# Interface edits in a nanobody against a Fusibacter protein

The target is a putative Se/S carrier protein-like domain-containing protein from Fusibacter.

Target sequence: MLIAFESTHKAIRTERLLLDQMDIDMIPTPREIGASCGLSITFQIADLEIVKRCLLEEDKTGISLYQYNKEDEVKAIQKSWED

Starting nanobody, numbered sequentially along the chain: QVQLQESGGGLVQAGGSLRLSCAASGSTSNIFFMGWYRQAPGKEREFVAGIGIAGKTRYADSVKGRFTISRDNAKNTVYLQMNSLKPEDTAVYYCAVGLWPSVYYPIGTEEAYDYWGQGTQVTVSS

Co-folded model of the target and the binder:
Amino acid sequence: MLIAFESTHKAIRTERLLLDQMDIDMIPTPREIGASCGLSITFQIADLEIVKRCLLEEDKTGISLYQYNKEDEVKAIQKSWED
Amino acid sequence: QVQLQESGGGLVQAGGSLRLSCAASGSTSNIFFMGWYRQAPGKEREFVAGIGIAGKTRYADSVKGRFTISRDNAKNTVYLQMNSLKPEDTAVYYCAVGLWPSVYYPIGTEEAYDYWGQGTQVTVSS
């Protein structure tokens, strides 16, 4: 799973909320996603419900969730935070 | 309104092992941080180990490789397995819980934790 950001501030804030809870990686945003910030967070799909709980009180404007596999030729698929 | 019950402290010889437990009760639906601190006589309380809700762990350098923190989210219980104990590990051990993730307070800071146990004595004889 991948989280893309429109701002560096939101990327850093989200990293701080998740870093002590689970394994995450900060990577350059994949070109197919086209986010303006250029930073993304990857995490294990098994942690998705915990990610939603960590971000429950956060403003999701400019924070996008994607199903993403770096090794798969399938393009990134944007997901709703509320699914 | 969280109550913490620590157990498993005691007297042990150097090189021995102990396992501490801390059960949380009350309003426990969202415990993001669980951790252990210790305070020796005449010293400031120090971080020992912490664990996030998805199992990410952090240890003080002085205990790394000897202590293992774990949690059981169904029981709202945190454990500290202490192996290869040294006289320097003698202290009162406190469990602590934090109910929310924090942008400002990492898991190794006291400010990340909202509720604290009464403490359990660990004494390591030489």
């Amino acid at each position: 799973m991948l989280i893309a950001f429109e701002s560096t501030h939101k990327a850093i804030r989200t990293e701080r909320l998740l870093l002590d809870q689970m394994d995450i990686d900060m990577i350059p945003t994949p070109r197919e996603i086209g986010a303006s910030c250029g930073l993304s967070i990857t995490f294990q799909i098994a942690d998705l419900e915990i990610v939603k709980r960590c971000l429950l009180e956060e403003d999701k404007t400019g924070i996008s969730l994607y199903q993403y596999n770096k090794e798969d030729e399938v393009k990134a698929i944007q997901k709703s935070w509320e699914d | 309104q969280v109550q913490l019950q620590e157990s498993g402290g005691g007297l042990v010889q150097a090189g021995g092992s102990l396992r501490l437990s801390c059960a949380a009760s009350g309003s426990t639906s969202n415990i993001f941080f669980m951790g252990w601190y210790r305070q020796a006589p005449g010293k400031e309380r120090e971080f020992v180990a912490g664990i996030g809700i998805a199992g990410k762990t952090r240890y003080a350098d002085s205990v790394k490789g000897r202590f293992t923190i774990s949690r059981d989210n169904a029981k709202n219980t945190v454990y500290l397995q202490m192996n290869s104990l040294k006289p320097e590990d003698t202290a009162v051990y406190y469990c602590a819980v934090g109910l929310w993730p924090s942008v400002y307070y990492p898991i190794g800071t006291e400010e990340a934790y909202d509720y604290w146990g009464q403490g359990t004595q660990v004494t390591v004889s030489s």

All structures and binding changes described here are computed predictions, not measurements.

## F33R + S102N

F33R + S102N makes the binder's predicted binding worse than that of the starting design, which remains the template for further edits. Binder Phe33 in CDR1 rests against target Asp20, whereas Arg33 only grazes target Gln21. CDR3 position 102 stays peripheral. The binder also loses Asn30's hydrogen bond to target Arg53 and Lys56's salt bridge to target Asp23, which may contribute to the decline.

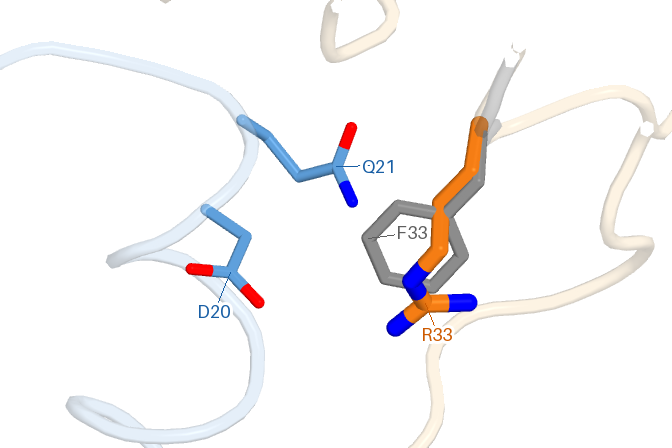
F33R beside target Asp20 and Gln21, with the old side chain gray, the new one orange and target residues blue. Dashes in these pictures mark polar contacts in a single prediction; some don't hold up in repeat predictions, and the text doesn't count them.

## F32H + G55H + V103Y

The binder bearing F32H + G55H + V103Y is predicted to stick far worse than the template. In the template, binder Phe32 lies against target Gln21, Arg53 and Cys54, Val103 covers target Arg13, Arg16 and Leu17, and Gly55 skims target Gln21. The variant cannot be placed reliably, and no single edit can be blamed.

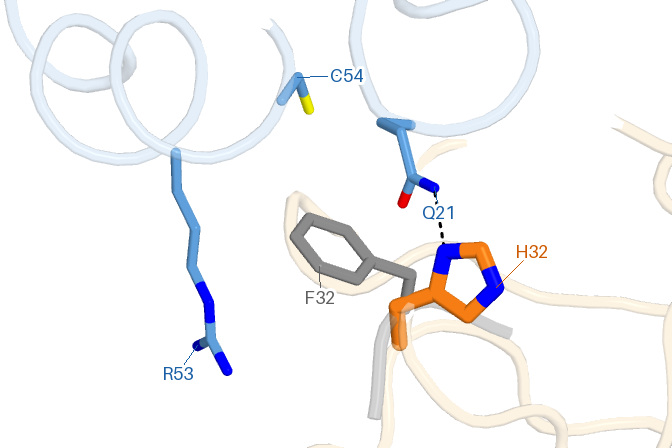
F32H with target Gln21, Arg53 and Cys54.

## F32S + S102L + P106N

Once F32S + S102L + P106N is made, the binder is expected to grip about as tightly as the template, which is retained. Binder Ser32 trades the ring's packing for a hydrogen bond to target Gln21, while positions 102 and 106 remain marginal. Three polar links from binder Ser29 and Lys56 disappear. New packing may compensate: binder Ile53 reaches target Ile50, and binder Trp100 reaches target Arg53 and Cys54.

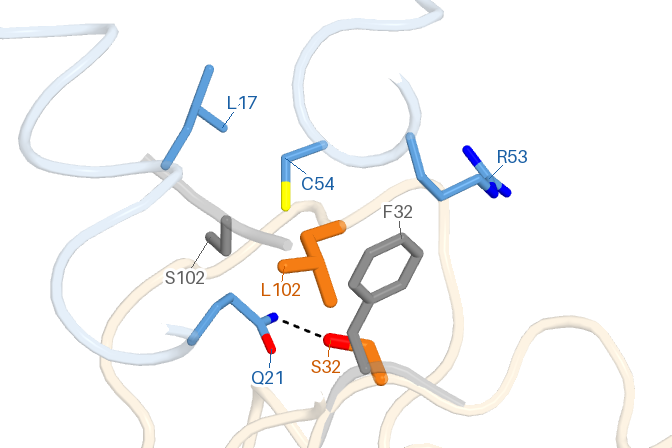
F32S and S102L with target Leu17, Gln21, Arg53 and Cys54.

## F32L + P106Y

In silico, the F32L + P106Y variant's affinity declines sharply relative to the template. The binder loses the aromatic ring facing target Gln21, Arg53 and Cys54, and gains a bulky one where Pro106 brushes target Asp20. No dependable pose emerges to show which change matters.

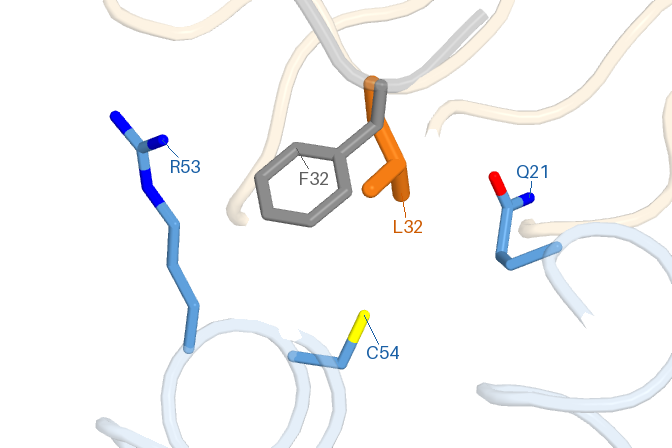
F32L near target Gln21, Arg53 and Cys54.

## W100R + V103D

W100R + V103D is likely a wash for predicted binding and is not carried forward. Binder position 100 has no stable target contact with either side chain. Binder Asp103 keeps valine's packing against target Arg13 and Leu17, loses target Arg16 and forms a salt bridge with Arg13. The charge pair may simply offset the lost packing.

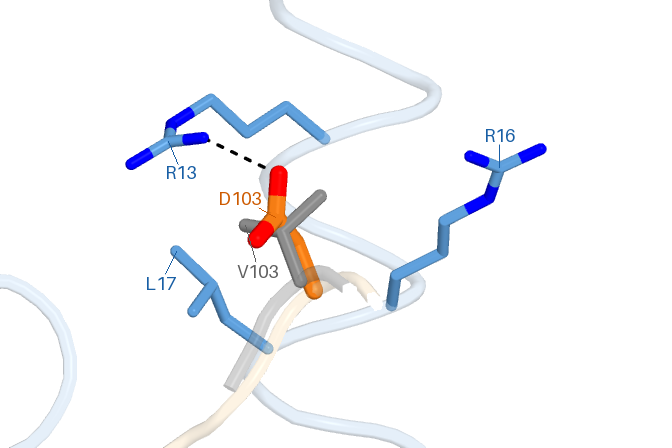
V103D with target Arg13, Arg16 and Leu17.

## F32L + A54Y + S102G

Computationally, the binder carrying F32L + A54Y + S102G binds very unfavorably compared with the template. Binder Ala54 in CDR2 fits against target Met22 and Ile50 and makes a backbone-to-backbone hydrogen bond with target Gln21. Tyrosine may be too large there, but the variant has no trustworthy pose, and it also lacks binder Phe32 and the lightly contacting Ser102.

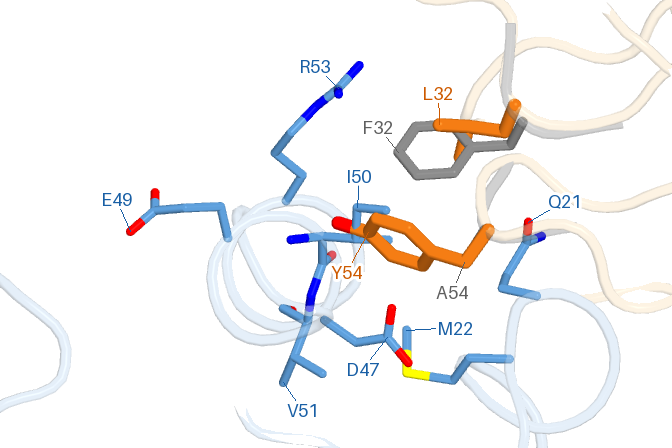
A54Y and F32L laid onto the template's pose, near target Gln21, Met22, Ile50 and Arg53.

## I53H

I53H makes the binder's modelled binding far worse. Binder Ile53 leans on target Gln21 and hydrogen-bonds to it through the backbone. With histidine, no reliable complex is predicted, suggesting that a polar ring suits this CDR2 site poorly.

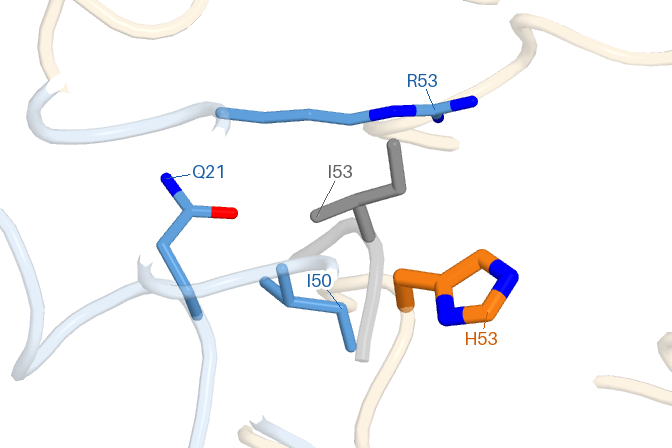
I53H beside target Gln21, Ile50 and Arg53.

## I53L

The binder bearing I53L is predicted to stick better than the template and replaces it. Binder Leu53 keeps the backbone hydrogen bond to target Gln21 but shifts its packing from Gln21 to Ile50, on a target helix. Binder Gly55 gains a backbone hydrogen bond to Gln21. Moving the side-chain branch plausibly gives leucine a hydrophobic partner and lets CDR2 sit more closely.

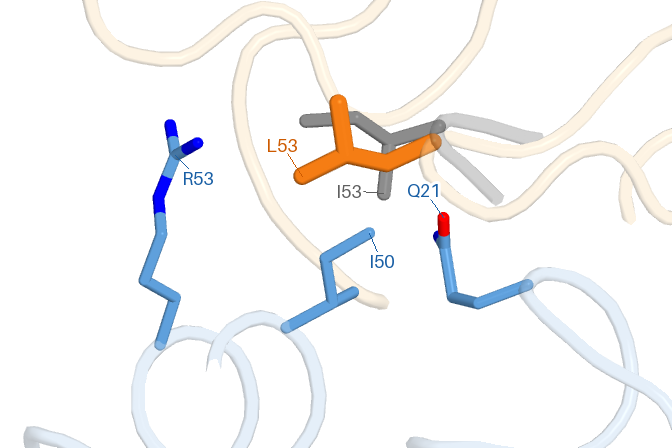
I53L beside target Gln21, Ile50 and Arg53.

## P101E

Once P101E is made, the binder is expected to grip more loosely than the template. Binder Pro101 sits against target Leu17 and Cys54, whereas Glu101 finds no lasting contact, probably because a charge is ill suited to this nonpolar patch. Some packing appears elsewhere, but the losses include binder Lys56's salt bridge to target Asp23.

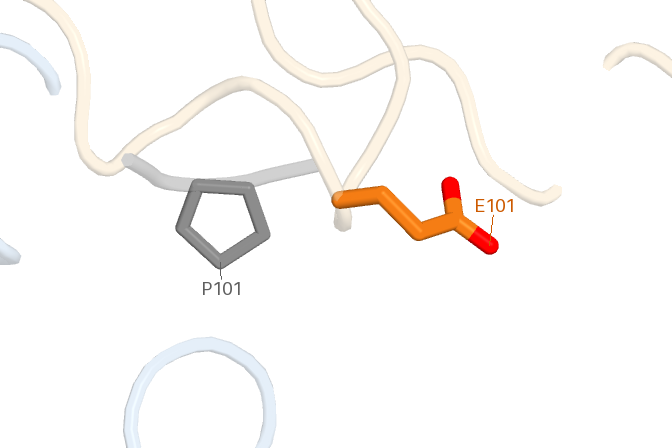
P101E with the old binder laid onto the new pose and no target residue close enough to draw.

## F33R + L53I + K56R

In silico, the affinity of F33R + L53I + K56R falls far below the template's. Binder Arg33 replaces packing on target Asp20 with a salt bridge, and the restored Ile53 touches target Gln21 as well as Ile50. Binder Arg56 keeps lysine's packing and gains a hydrogen bond to the backbone of target Leu19, but lacks the salt bridge to target Asp23. These exchanges do not readily explain so large a drop.

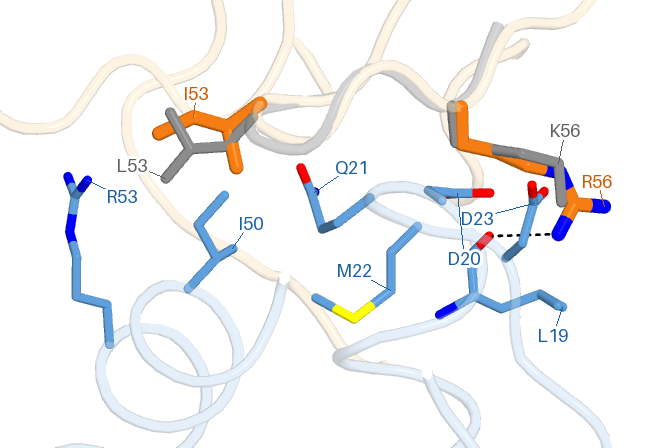
K56R and L53I with target Leu19 through Asp23, Ile50 and Arg53.

## G52L

G52L is likely a major setback for predicted binding. Binder Gly52 makes only glancing contact with target Asp20 and Gln21, and the leucine variant cannot be positioned with confidence. The site may lack room for a side chain, or CDR2 may need glycine's backbone freedom.

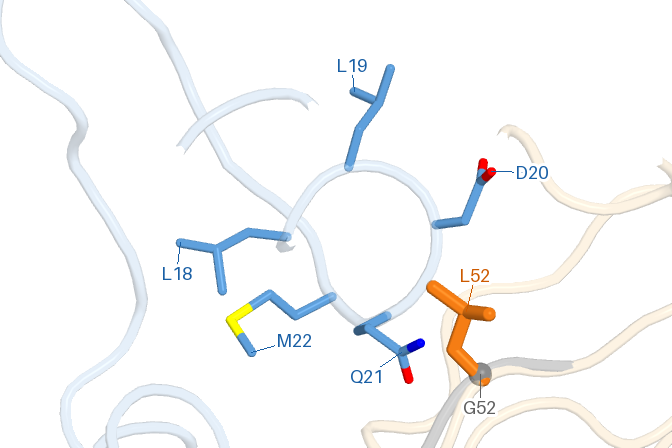
G52L laid onto the template's pose, beside target Leu18 through Met22.

## W100K + V103P

Computationally, the binder carrying W100K + V103P binds favorably compared with the template and takes its place. Unlike the unengaged tryptophan, binder Lys100 forms a salt bridge with target Glu57. Binder Pro103 retains packing against target Arg13 and Leu17, though not Arg16, and binder Tyr104 gains a hydrogen bond to Arg13. The charge pair and a stiffer CDR3 could each help, but their effects are not separated.

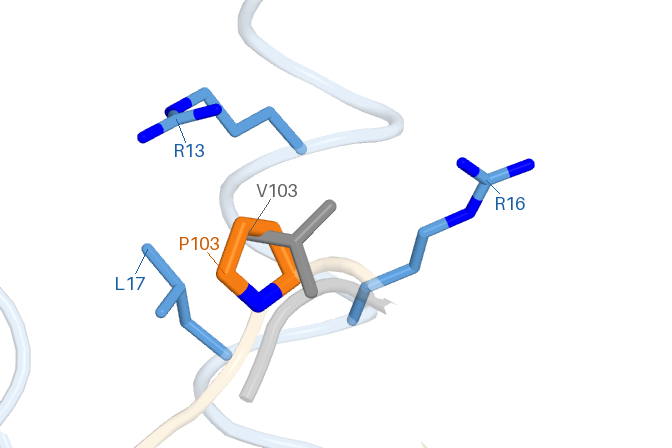
V103P with target Arg13, Arg16 and Leu17.

## L53R + A54L

L53R + A54L makes the binder's predicted binding much worse. Arginine at binder position 53 still contacts target Gln21 and Ile50 but brings a positive charge near the target's own Arg53. Binder Leu54 touches more target residues than alanine does, yet binder positions 54, 55 and 56 all lose their backbone hydrogen bonds to Gln21. Repulsion and crowding are both plausible causes.

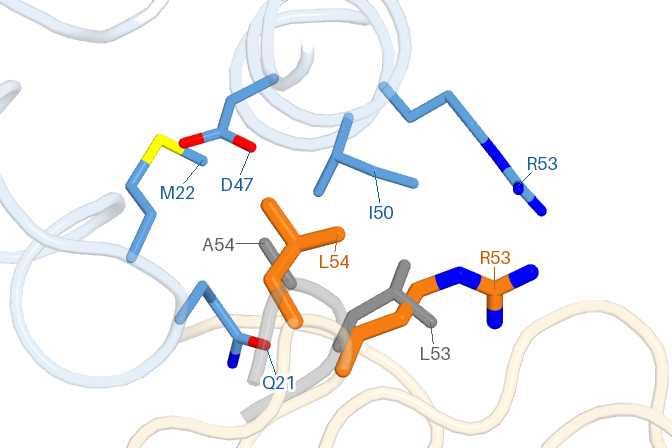
A54L and L53R with target Gln21, Met22, Asp47, Ile50 and Arg53.

## P101L + S102T + Y104F

The binder bearing P101L + S102T + Y104F is modelled to stick better and becomes the template. Binder Leu101 occupies proline's patch on target Leu17 and Cys54, perhaps filling it more fully. Binder Thr102 stays marginal, and Phe104 lacks tyrosine's hydrogen bond to target Arg13.

Elsewhere in the binder, Phe32 gains a backbone hydrogen bond to target Gln21 and Pro103 reaches target Arg16, while Phe33 leaves target Asp20. Binder Lys100's salt bridge also disappears, so it seems dispensable. The gain belongs to the three edits jointly.

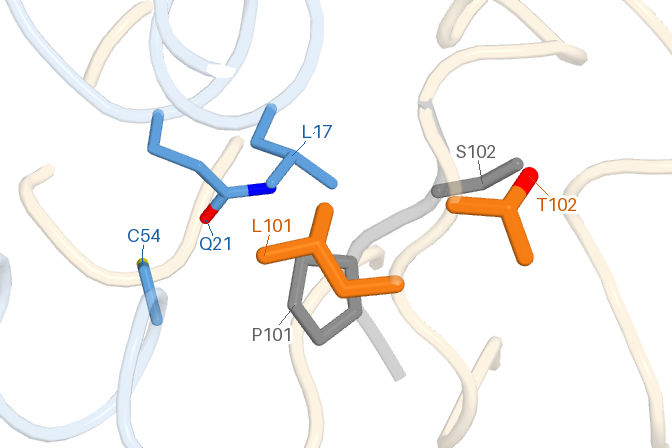
P101L and S102T with target Leu17, Gln21 and Cys54.

## A54V + P103L + I107V

Once A54V + P103L + I107V is made, the binder is expected to grip far more loosely than the template. The edits enlarge binder Ala54, against target Met22 and Ile50, and Pro103, against the target helix bearing Arg13, Arg16 and Leu17. They also shorten binder Ile107, which holds target Asp20. The fit could suffer at any of these sites, but no credible pose shows where.

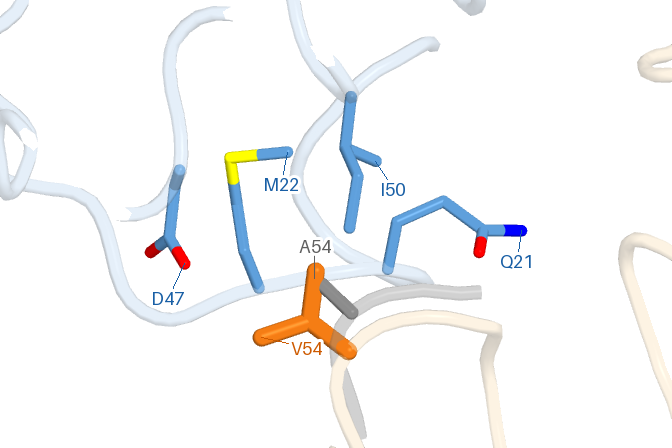
A54V near target Gln21, Met22, Asp47 and Ile50.

## P106H + I107K

In silico, the P106H + I107K variant's affinity declines steeply relative to the template. Binder Lys107 keeps isoleucine's packing and backbone hydrogen bond with target Asp20, adding a salt bridge and another hydrogen bond, while His106 remains peripheral. Losing binder Lys56's bridge to target Asp23, or proline's rigidity, may outweigh these gains, although the contacts leave the size of the decline unexplained.

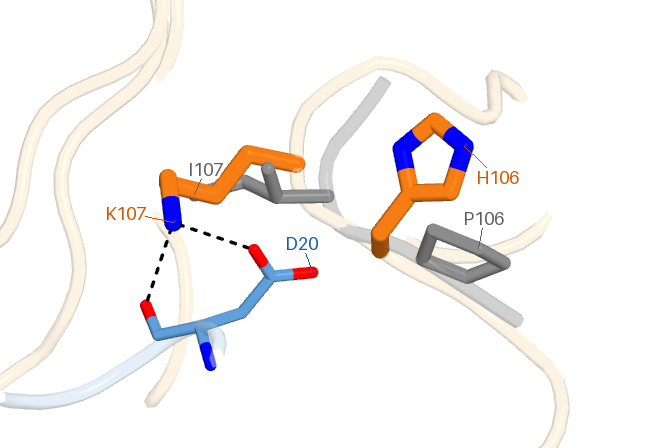
I107K and P106H beside target Asp20.

## G55Q + K56E + T102D

G55Q + K56E + T102D is likely a severe setback for modelled binding. Binder Lys56 lies along target Asp20, Gln21 and Met22 and pairs with Asp23, whereas binder Gly55 and Thr102 hardly meet the target. Glutamate may be repelled by this acidic stretch, but the variant's placement is uncertain and the other edits could contribute.

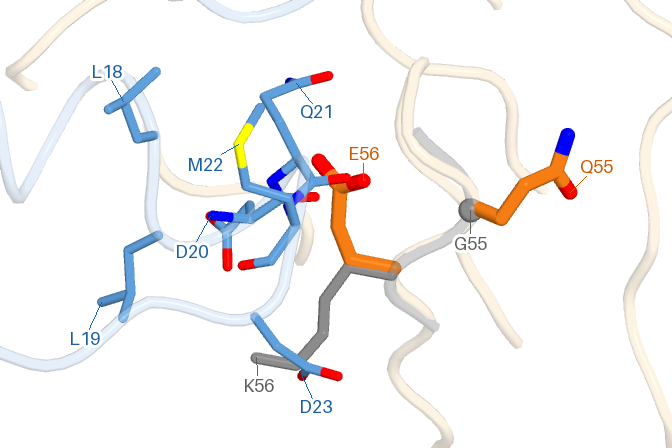
K56E and G55Q laid onto the template's pose, beside target Leu18 through Asp23.

## F32N

Computationally, the binder carrying F32N binds far less favorably than the template. Binder Phe32's packing against target Gln21, Arg53 and Cys54 and its backbone bond to Gln21 give way to a hydrogen bond with Arg53. Despite new packing nearby, binder Lys56 also loses its hold on target Gln21 and Asp23. The ring appears important in this template; the earlier tolerance of serine may depend on its accompanying edits.

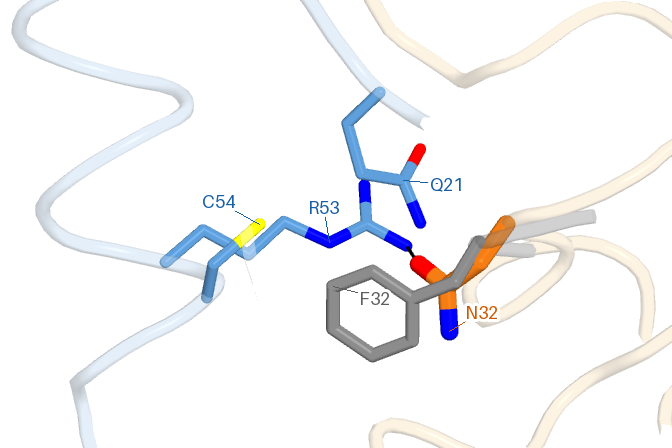
F32N with target Gln21, Arg53 and Cys54.

## T102K + P103V

T102K + P103V makes the binder's predicted binding far worse. Binder Lys102 loses threonine's faint contact with target Leu17, while Val103 meets target Arg13, Arg16 and Leu17 just as proline does. The contacts do not explain the drop; a looser loop or a positive charge near the target's arginines might.

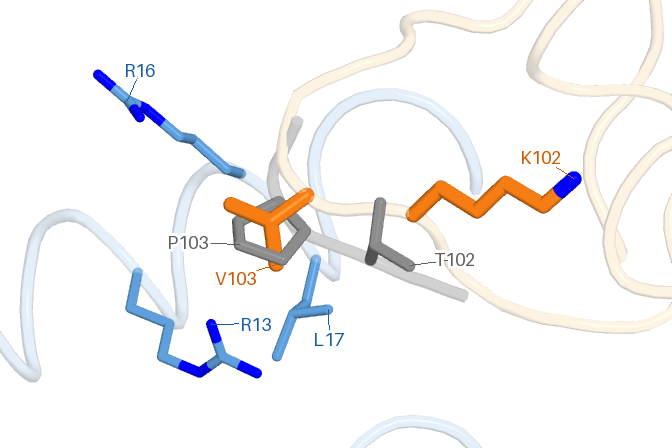
P103V and T102K with target Arg13, Arg16 and Leu17.

## The resulting design and the target's preferences

The best design overall carries I53L + W100K + P101L + S102T + V103P + Y104F. It is predicted to bind far better than the starting nanobody, with a confidently modelled interface.

Final sequence: QVQLQESGGGLVQAGGSLRLSCAASGSTSNIFFMGWYRQAPGKEREFVAGIGLAGKTRYADSVKGRFTISRDNAKNTVYLQMNSLKPEDTAVYYCAVGLKLTPFYPIGTEEAYDYWGQGTQVTVSS

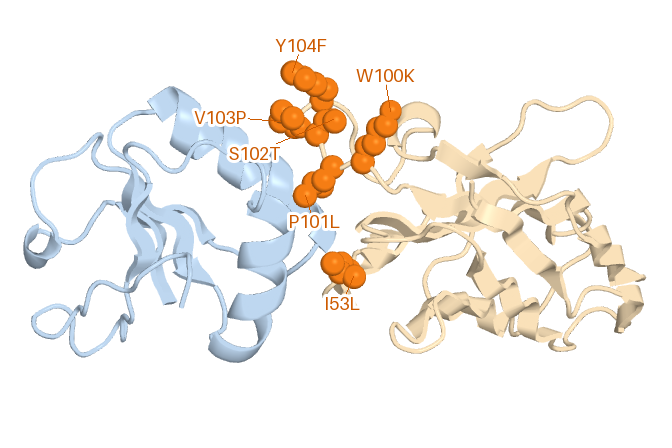
The final complex, with the target pale blue, the binder pale orange and side chains that differ from the start as orange spheres.

The predictions favor a binder that grips target Asp20 and Gln21 through its backbone and packs against the neighboring helical surfaces. Binder positions 32, 53, 54 and 56 hydrogen-bond to Gln21, and Ile107 to Asp20. In CDR1, the favored arrangement has aromatic Phe32 against target Gln21, Arg53 and Cys54, with Asn30 bonding to Arg53. In CDR2, it has leucine at 53 against target Ile50, small residues at 52, 54 and 55, and lysine at 56 paired with target Asp23. In CDR3, it places nonpolar Leu101 and Pro103 around target Leu17, although both arrive alongside other edits.

Single edits argue against asparagine at binder position 32, bulk at 52, histidine at 53 and a negative charge at 101. Combined edits suggest, less firmly, avoiding larger residues at 54, a positive charge at 53 and replacement of Lys56. Extra salt bridges to target Asp20 do not ensure better predicted binding: both variants that gain one lose the bridge to target Asp23 and fare far worse.